Researcher: How does an antibody grip a surface where greasy side chains lie among both acids and bases? The target is a carrier domain-containing protein from Pseudomonadota: MNETIRDLLAKFGALPVTMDQIADDADLYAAGLSSFASVQLMLGIEDAFDIEFPDNLLNRKSFASIVAIEKTVGMILDSRKVA

The starting binder is an antibody Fv, numbered sequentially along each chain: VH: QVQLQESGAELVRPGASVKLSCKASGYTFTDYDMNWVKQRPGQGLEWIGNIDPGDGDTNYNQKFKDKATLTVDKSSNTAYIQLSSPTSEDSAVYYCTRGFYGLTYWGQGTTLTVSA VL: DIQLTQSPALMSASPGEKVTMTCSASSSRPLNYWYQQKPRSSPKPWIYLTNRLASGVPARFSGSGSGTSYSLTISSMEAEDAATYYCQQRNNGIFTFGGGTKLELK

A model of the two together, with the target as the first chain:
Amino acid sequence: MNETIRDLLAKFGALPVTMDQIADDADLYAAGLSSFASVQLMLGIEDAFDIEFPDNLLNRKSFASIVAIEKTVGMILDSRKVA
Amino acid sequence: QVQLQESGAELVRPGASVKLSCKASGYTFTDYDMNWVKQRPGQGLEWIGNIDPGDGDTNYNQKFKDKATLTVDKSSNTAYIQLSSPTSEDSAVYYCTRGFYGLTYWGQGTTLTVSA
Amino acid sequence: DIQLTQSPALMSASPGEKVTMTCSASSSRPLNYWYQQKPRSSPKPWIYLTNRLASGVPARFSGSGSGTSYSLTISSMEAEDAATYYCQQRNNGIFTFGGGTKLELK
């Protein structure tokens, strides 16, 4: 999961730094993640993990760090197992 | 559940400064920007600006930057919009709304009437 | 800043008719949101992320588009669908609304 998210960040994040300069808990918006790039990142995550973000998880908190993204994707994948 | 409760209707004279409020509940107030939207009678929606309740940082639509001042009171989970030197052009419904990519939660709106 | 142009400004449809309205953006980087508003009510989230229905929105509604051209479609008009529909996009923290399309029951 982590490597996939980092690859997606490198592809869509348009960050001014390399992925090895970003800690798992680093604030991605402070690192330069724009609102447009966050949309592209979100769509890339949906494609990579075969998920759809529910409206209530489309918030700043869900994309604030790599850890936050992992937690949110994990929650969505776990809810699918119930269905 | 997220709720945005706006203050009651206001009737003011031109030039009499007015301050409208929006009390938030059902979420952590400082985690999300609060947005304000204006709608004149029979007209469309205009975004006025937003405020980050955590640090008070604001972004304004350039049209409104000399008209509106956005503030918050973190202790009461309340956002405010103050309108300077109101004119009849400021007569409208004012919504507070919270969202991220889009505006998901809306208050009921406050009607402001600026009588000539 | 993005400018959004909705067309038509006013339209009417009979029950059962297919309805399509459009939202054109001036910028090459938008996502599109739609809101339904009835008289004396707040706007309601209707379609988010271009093509996803908000909670409680009937399946007869759909959204589509990419780039600078977006649309909202009702497959079969119902009386309760008479409302004003606004599109919205966000860029660099700025929210922009279209001028609205008023849909009336014929």

Modeller: Every structure here, and every verdict on binding, is computed rather than measured. At the start, heavy F100 and Y101 cover a patch around target L58, light R29 and L31 rest on target F36 and V39, and light R52 forms salt bridges with target E46 and E52.

Researcher: What's heavy F100M+Y101Q likely to do to binding?

Modeller: Diminish it, the prediction says. Heavy F100 lies against target L58, N59, R60 and F63, while heavy Y101 hydrogen-bonds to target S38 and touches V39 and L58. With both rings replaced by flexible chains, the candidate has no reliable pose. The starting design remains the template, our best so far.

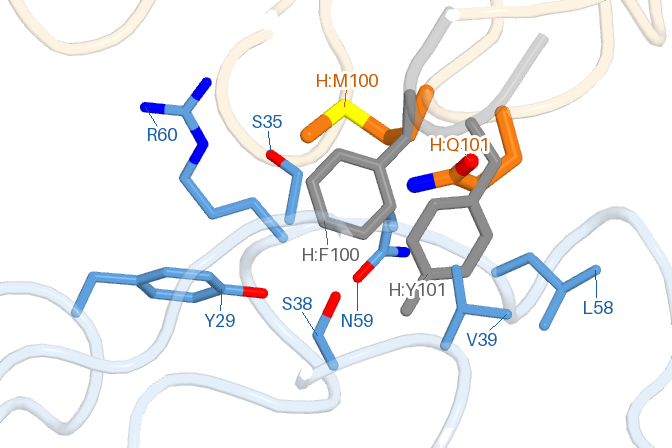
Heavy F100M+Y101Q near target S38, V39, L58 and R60, with old side chains gray, new ones orange and target residues blue. These views use one predicted model apiece and draw its polar contacts as dashes; the text counts only contacts that most of the models share.

Researcher: Is binding lost with heavy F100T alone?

Modeller: Yes, predicted binding declines. Threonine is small and branched, and probably gives up the ring's packing around target L58 and F63 without supplying anything in return. Its own contacts are uncertain.

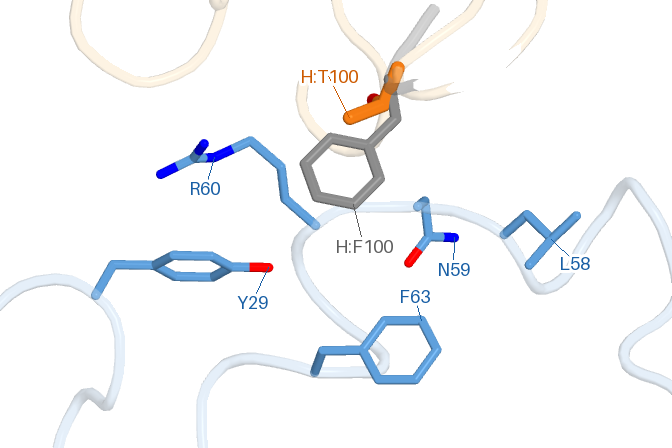
Heavy F100T beside target L58, N59, R60 and F63.

Researcher: Does heavy F100M+Y101F hold the target more firmly than the template does?

Modeller: No, less firmly, as modelled. Phenylalanine keeps the ring of heavy Y101 but lacks the hydroxyl that can bond to target S38. That may matter, but heavy F100 changes too, and there is no trustworthy pose to help separate them.

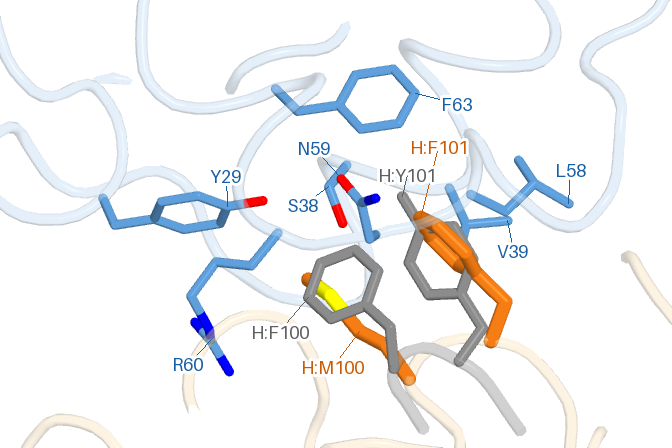
Heavy F100M+Y101F among target Y29, S38, L58 and F63.

Researcher: What should heavy F100M + heavy T104P + light N92R do?

Modeller: They're predicted to weaken binding. In the template, heavy T104 only grazes target D55, as light N92 does target S35. Proline restricts a loop and arginine adds bulk and charge, though where they settle is unclear. All three candidates with heavy F100M fall behind, but none isolates it.

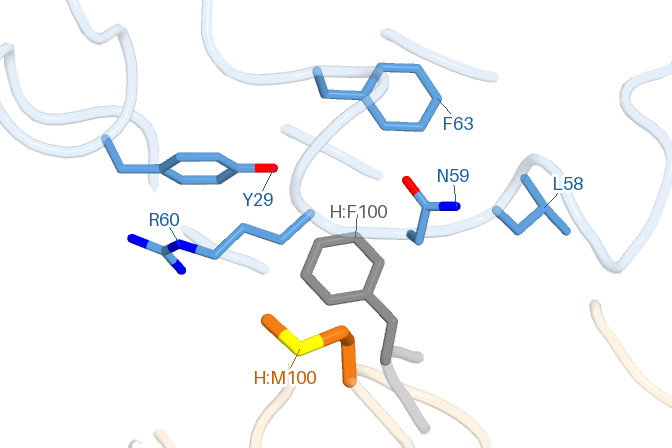
Heavy F100M, overlaid on the template's pose, near target L58, N59, R60 and F63.

Researcher: Is binding lost with heavy Y32W+L103V?

Modeller: No, a gain is predicted, and this becomes the template. Heavy Y32 touches only target N59, whereas the broader tryptophan spans N56, L58 and N59. Elsewhere, heavy D33 gains a salt bridge to target R60 and heavy D52 meets the same arginine, while heavy Y101 loses its bond to the backbone of target S38. Heavy 103 has no steady contact before or after, so the contacts point toward the tryptophan, but the credit belongs to the pair.

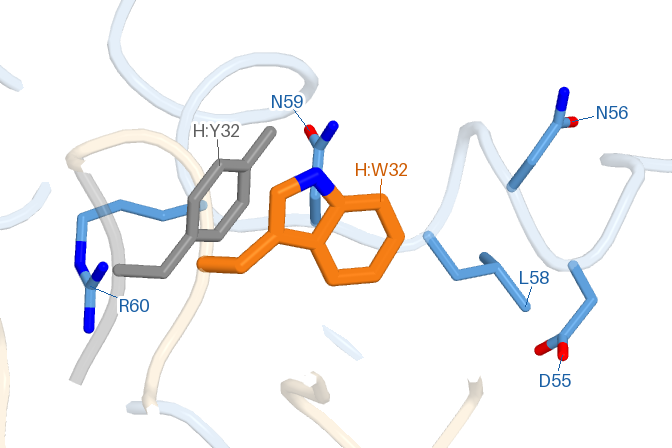
Heavy Y32W beside target N56, L58 and N59.

Researcher: I'm curious whether heavy D31R + light R29K tightens the hold.

Modeller: No, the computed hold is far weaker. Heavy D31 makes a backbone-to-backbone hydrogen bond with target R60 and lies against K61, so arginine would bring positive charge to an already positive spot. Light R29 rests on target F36. Neither replacement can be placed with confidence.

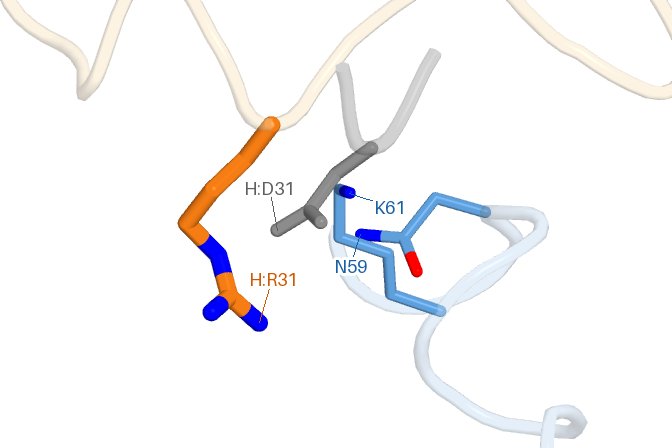
Heavy D31R near target N59 and K61.

Researcher: What's the likely effect of heavy D52N + heavy F100W + light R52V?

Modeller: A large drop in predicted binding. Asparagine removes the charge that heavy D52 pairs with target R60, and valine removes the one light R52 pairs with target E46 and E52. Tryptophan might also crowd target L58 through R60. No dependable pose emerges, and any of the three could be responsible.

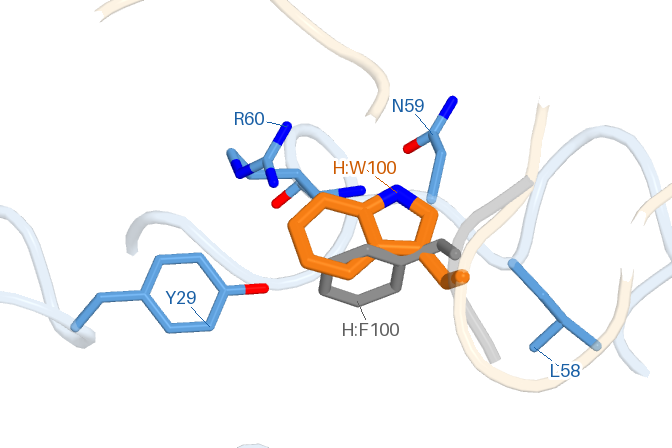
Heavy F100W, overlaid on the template's pose, near target Y29, L58, N59 and R60.

Researcher: Does binding suffer with heavy D31R by itself?

Modeller: Yes, it falls steeply in the prediction, so this edit needs no help from light R29K to do harm. The pose is unresolved, but repulsion from target K61 is a reasonable inference, as is the loss of a compact acid beside it.

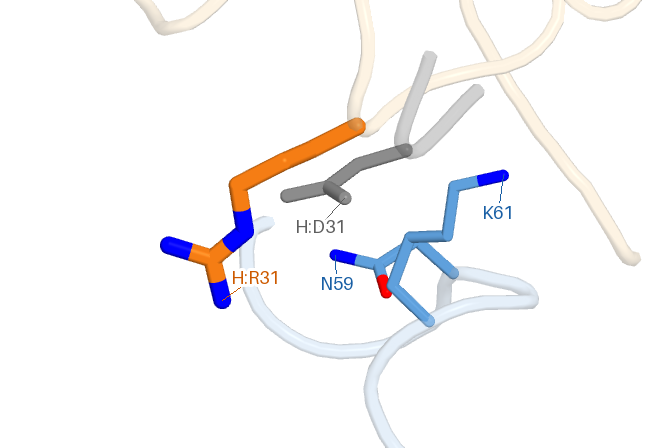
Heavy D31R alongside target N59 and K61.

Researcher: Is the target bound more firmly with heavy D31R+D52E?

Modeller: No, far less firmly, by computation. Glutamate keeps the charge that heavy D52 offers target R60 and extends it by one carbon. The candidate has no settled pose, and since heavy D31R is damaging alone, this says little about the glutamate.

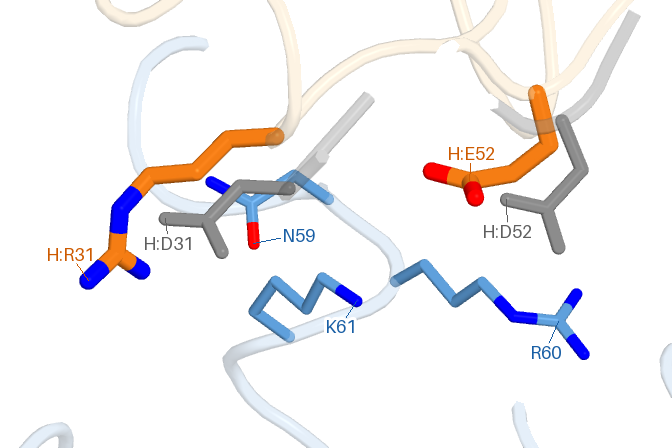
Heavy D31R+D52E near target N59, R60 and K61.

Researcher: What's light R52Y likely to do?

Modeller: It's expected to diminish binding sharply. Light R52 bridges two acids, target E46 and E52. Tyrosine can pack and donate a hydrogen bond, but it has no positive charge. Its placement is uncertain, and the missing salt bridges are the likeliest explanation.

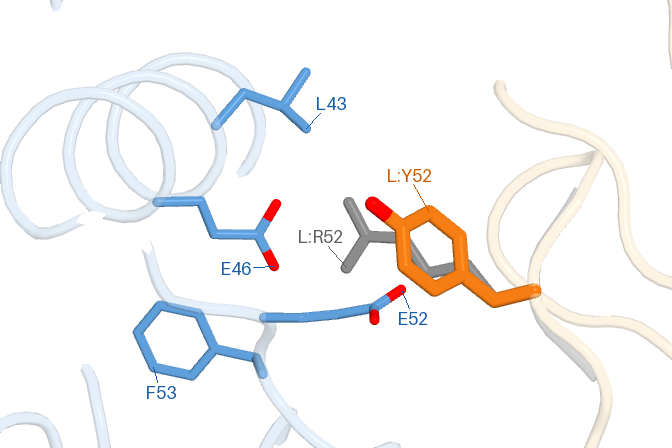
Light R52Y, overlaid on the template's pose, near target L43, E46 and E52.

Researcher: Is binding lost with light Y48D?

Modeller: Yes, the modelled loss is large. Light Y48 is a framework residue, yet it leans on target D55 and L58. Aspartate would take away that ring and set one acid near another. Either could hurt, though there is no reliable pose to confirm it.

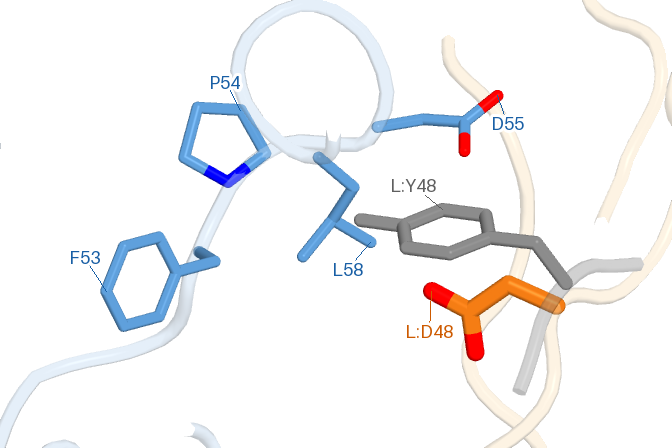
Light Y48D, overlaid on the template's pose, near target P54, D55 and L58.

Researcher: Does heavy D52E + heavy F100D + light R29K leave the target more firmly bound?

Modeller: Yes, far more firmly in the prediction, and all three enter the template. Heavy F100 touched target L58, N59 and R60. The aspartate gives up L58, keeps the other two and hydrogen-bonds to the backbone of R60. Heavy E52 has no steady contact, so that position's salt bridge to target R60 is gone, and light K29 rests on target F36 as the arginine did.

The pose also shifts. Heavy Y101 gains a hydrogen bond to target Y29 and contact with S35, and the backbone of heavy D31 bonds to target N59. Heavy D33 loses its bridge to target R60, light P30 leaves target F36, and light Y48 leaves target D55.

Aspartate may suit heavy 100 because it can accept a backbone hydrogen bond while carrying negative charge beside an arginine, a combination that methionine, threonine and tryptophan lack. But those appear in other backgrounds, and no candidate isolates heavy F100D.

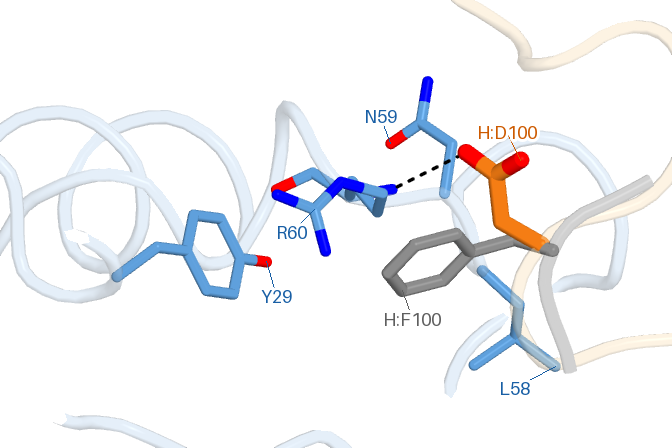
Heavy F100D beside target Y29, L58, N59 and R60.

Researcher: What's light F95W likely to do to binding?

Modeller: Enhance it, according to the prediction, so it joins the template. Neither ring makes steady contact with the target, and the contacts don't explain the gain.

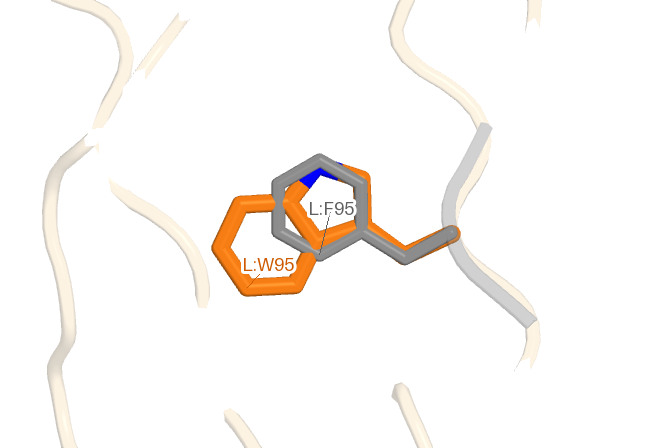
Light F95W, with no target residue near enough to draw.

Researcher: Does heavy D33K cost any binding?

Modeller: Yes, a great deal, as computed. Heavy D33 now only brushes target R60, but charges act beyond touching distance. Lysine can't be placed reliably, and plausibly turns an attraction to that arginine into repulsion.

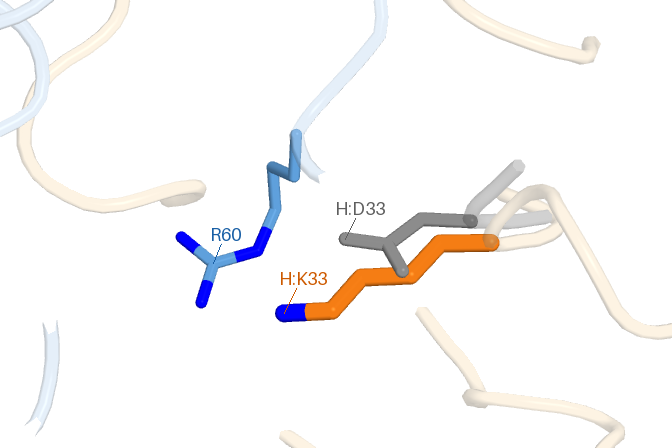
Heavy D33K, overlaid on the template's pose, near target R60.

Researcher: And is the hold any firmer with heavy D31W?

Modeller: No, it's predicted to be far weaker. Heavy D31 bonds through its backbone to target N59 and forms a salt bridge with K61. Tryptophan still lies against that lysine but makes neither bond. Together with heavy D31R, this suggests that the position needs a small acid and that contact alone is insufficient.

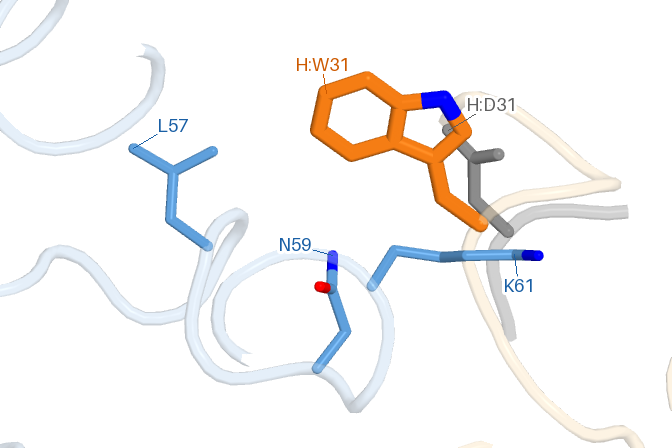
Heavy D31W near target L57, N59 and K61.

Researcher: Which design comes out best overall?

Modeller: The one carrying heavy Y32W+D52E+F100D+L103V and light R29K+F95W. It is predicted to bind far better than the start, with a confidently modelled interface: VH: QVQLQESGAELVRPGASVKLSCKASGYTFTDWDMNWVKQRPGQGLEWIGNIEPGDGDTNYNQKFKDKATLTVDKSSNTAYIQLSSPTSEDSAVYYCTRGDYGVTYWGQGTTLTVSA VL: DIQLTQSPALMSASPGEKVTMTCSASSSKPLNYWYQQKPRSSPKPWIYLTNRLASGVPARFSGSGSGTSYSLTISSMEAEDAATYYCQQRNNGIWTFGGGTKLELK

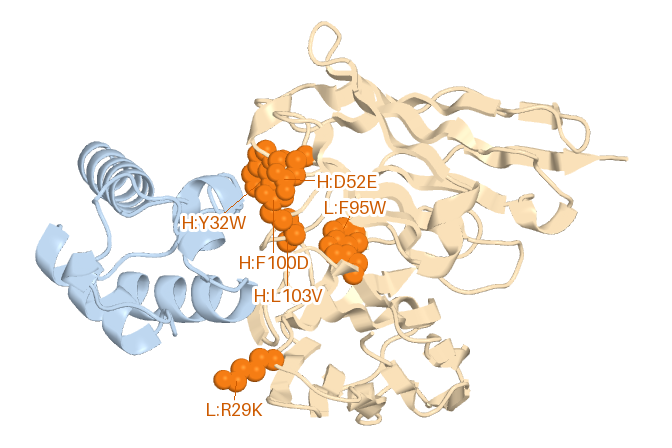
The final complex, with the target pale blue, the binder pale orange and side chains that differ from the start as orange spheres.

Researcher: So what does this target want from a binder?

Modeller: The predictions favor acids facing target R60 and K61: aspartate at heavy 31 and 33 and, alongside its companion edits, at heavy 100. At the acidic side of the site they favor arginine at light 52, paired with target E46.

They also favor aromatic rings around target L58. Tryptophan at heavy 32 covers target N56, L58 and N59. Tyrosine at heavy 101 is the hub, hydrogen-bonding to target Y29, S38 and the backbone of L58 while packing against V39 and F63. Light K29, L31 and L49 cover target F36 and V39 between them, light N92 bonds to target S35, and heavy Y105 and the backbone of heavy V103 bond to target D55. Tryptophan is preferred at light 95, for no visible reason.

The predictions argue against positive charge at heavy 31 or 33, bulk at heavy 31, a neutral residue at light 52, and an acid in place of light Y48.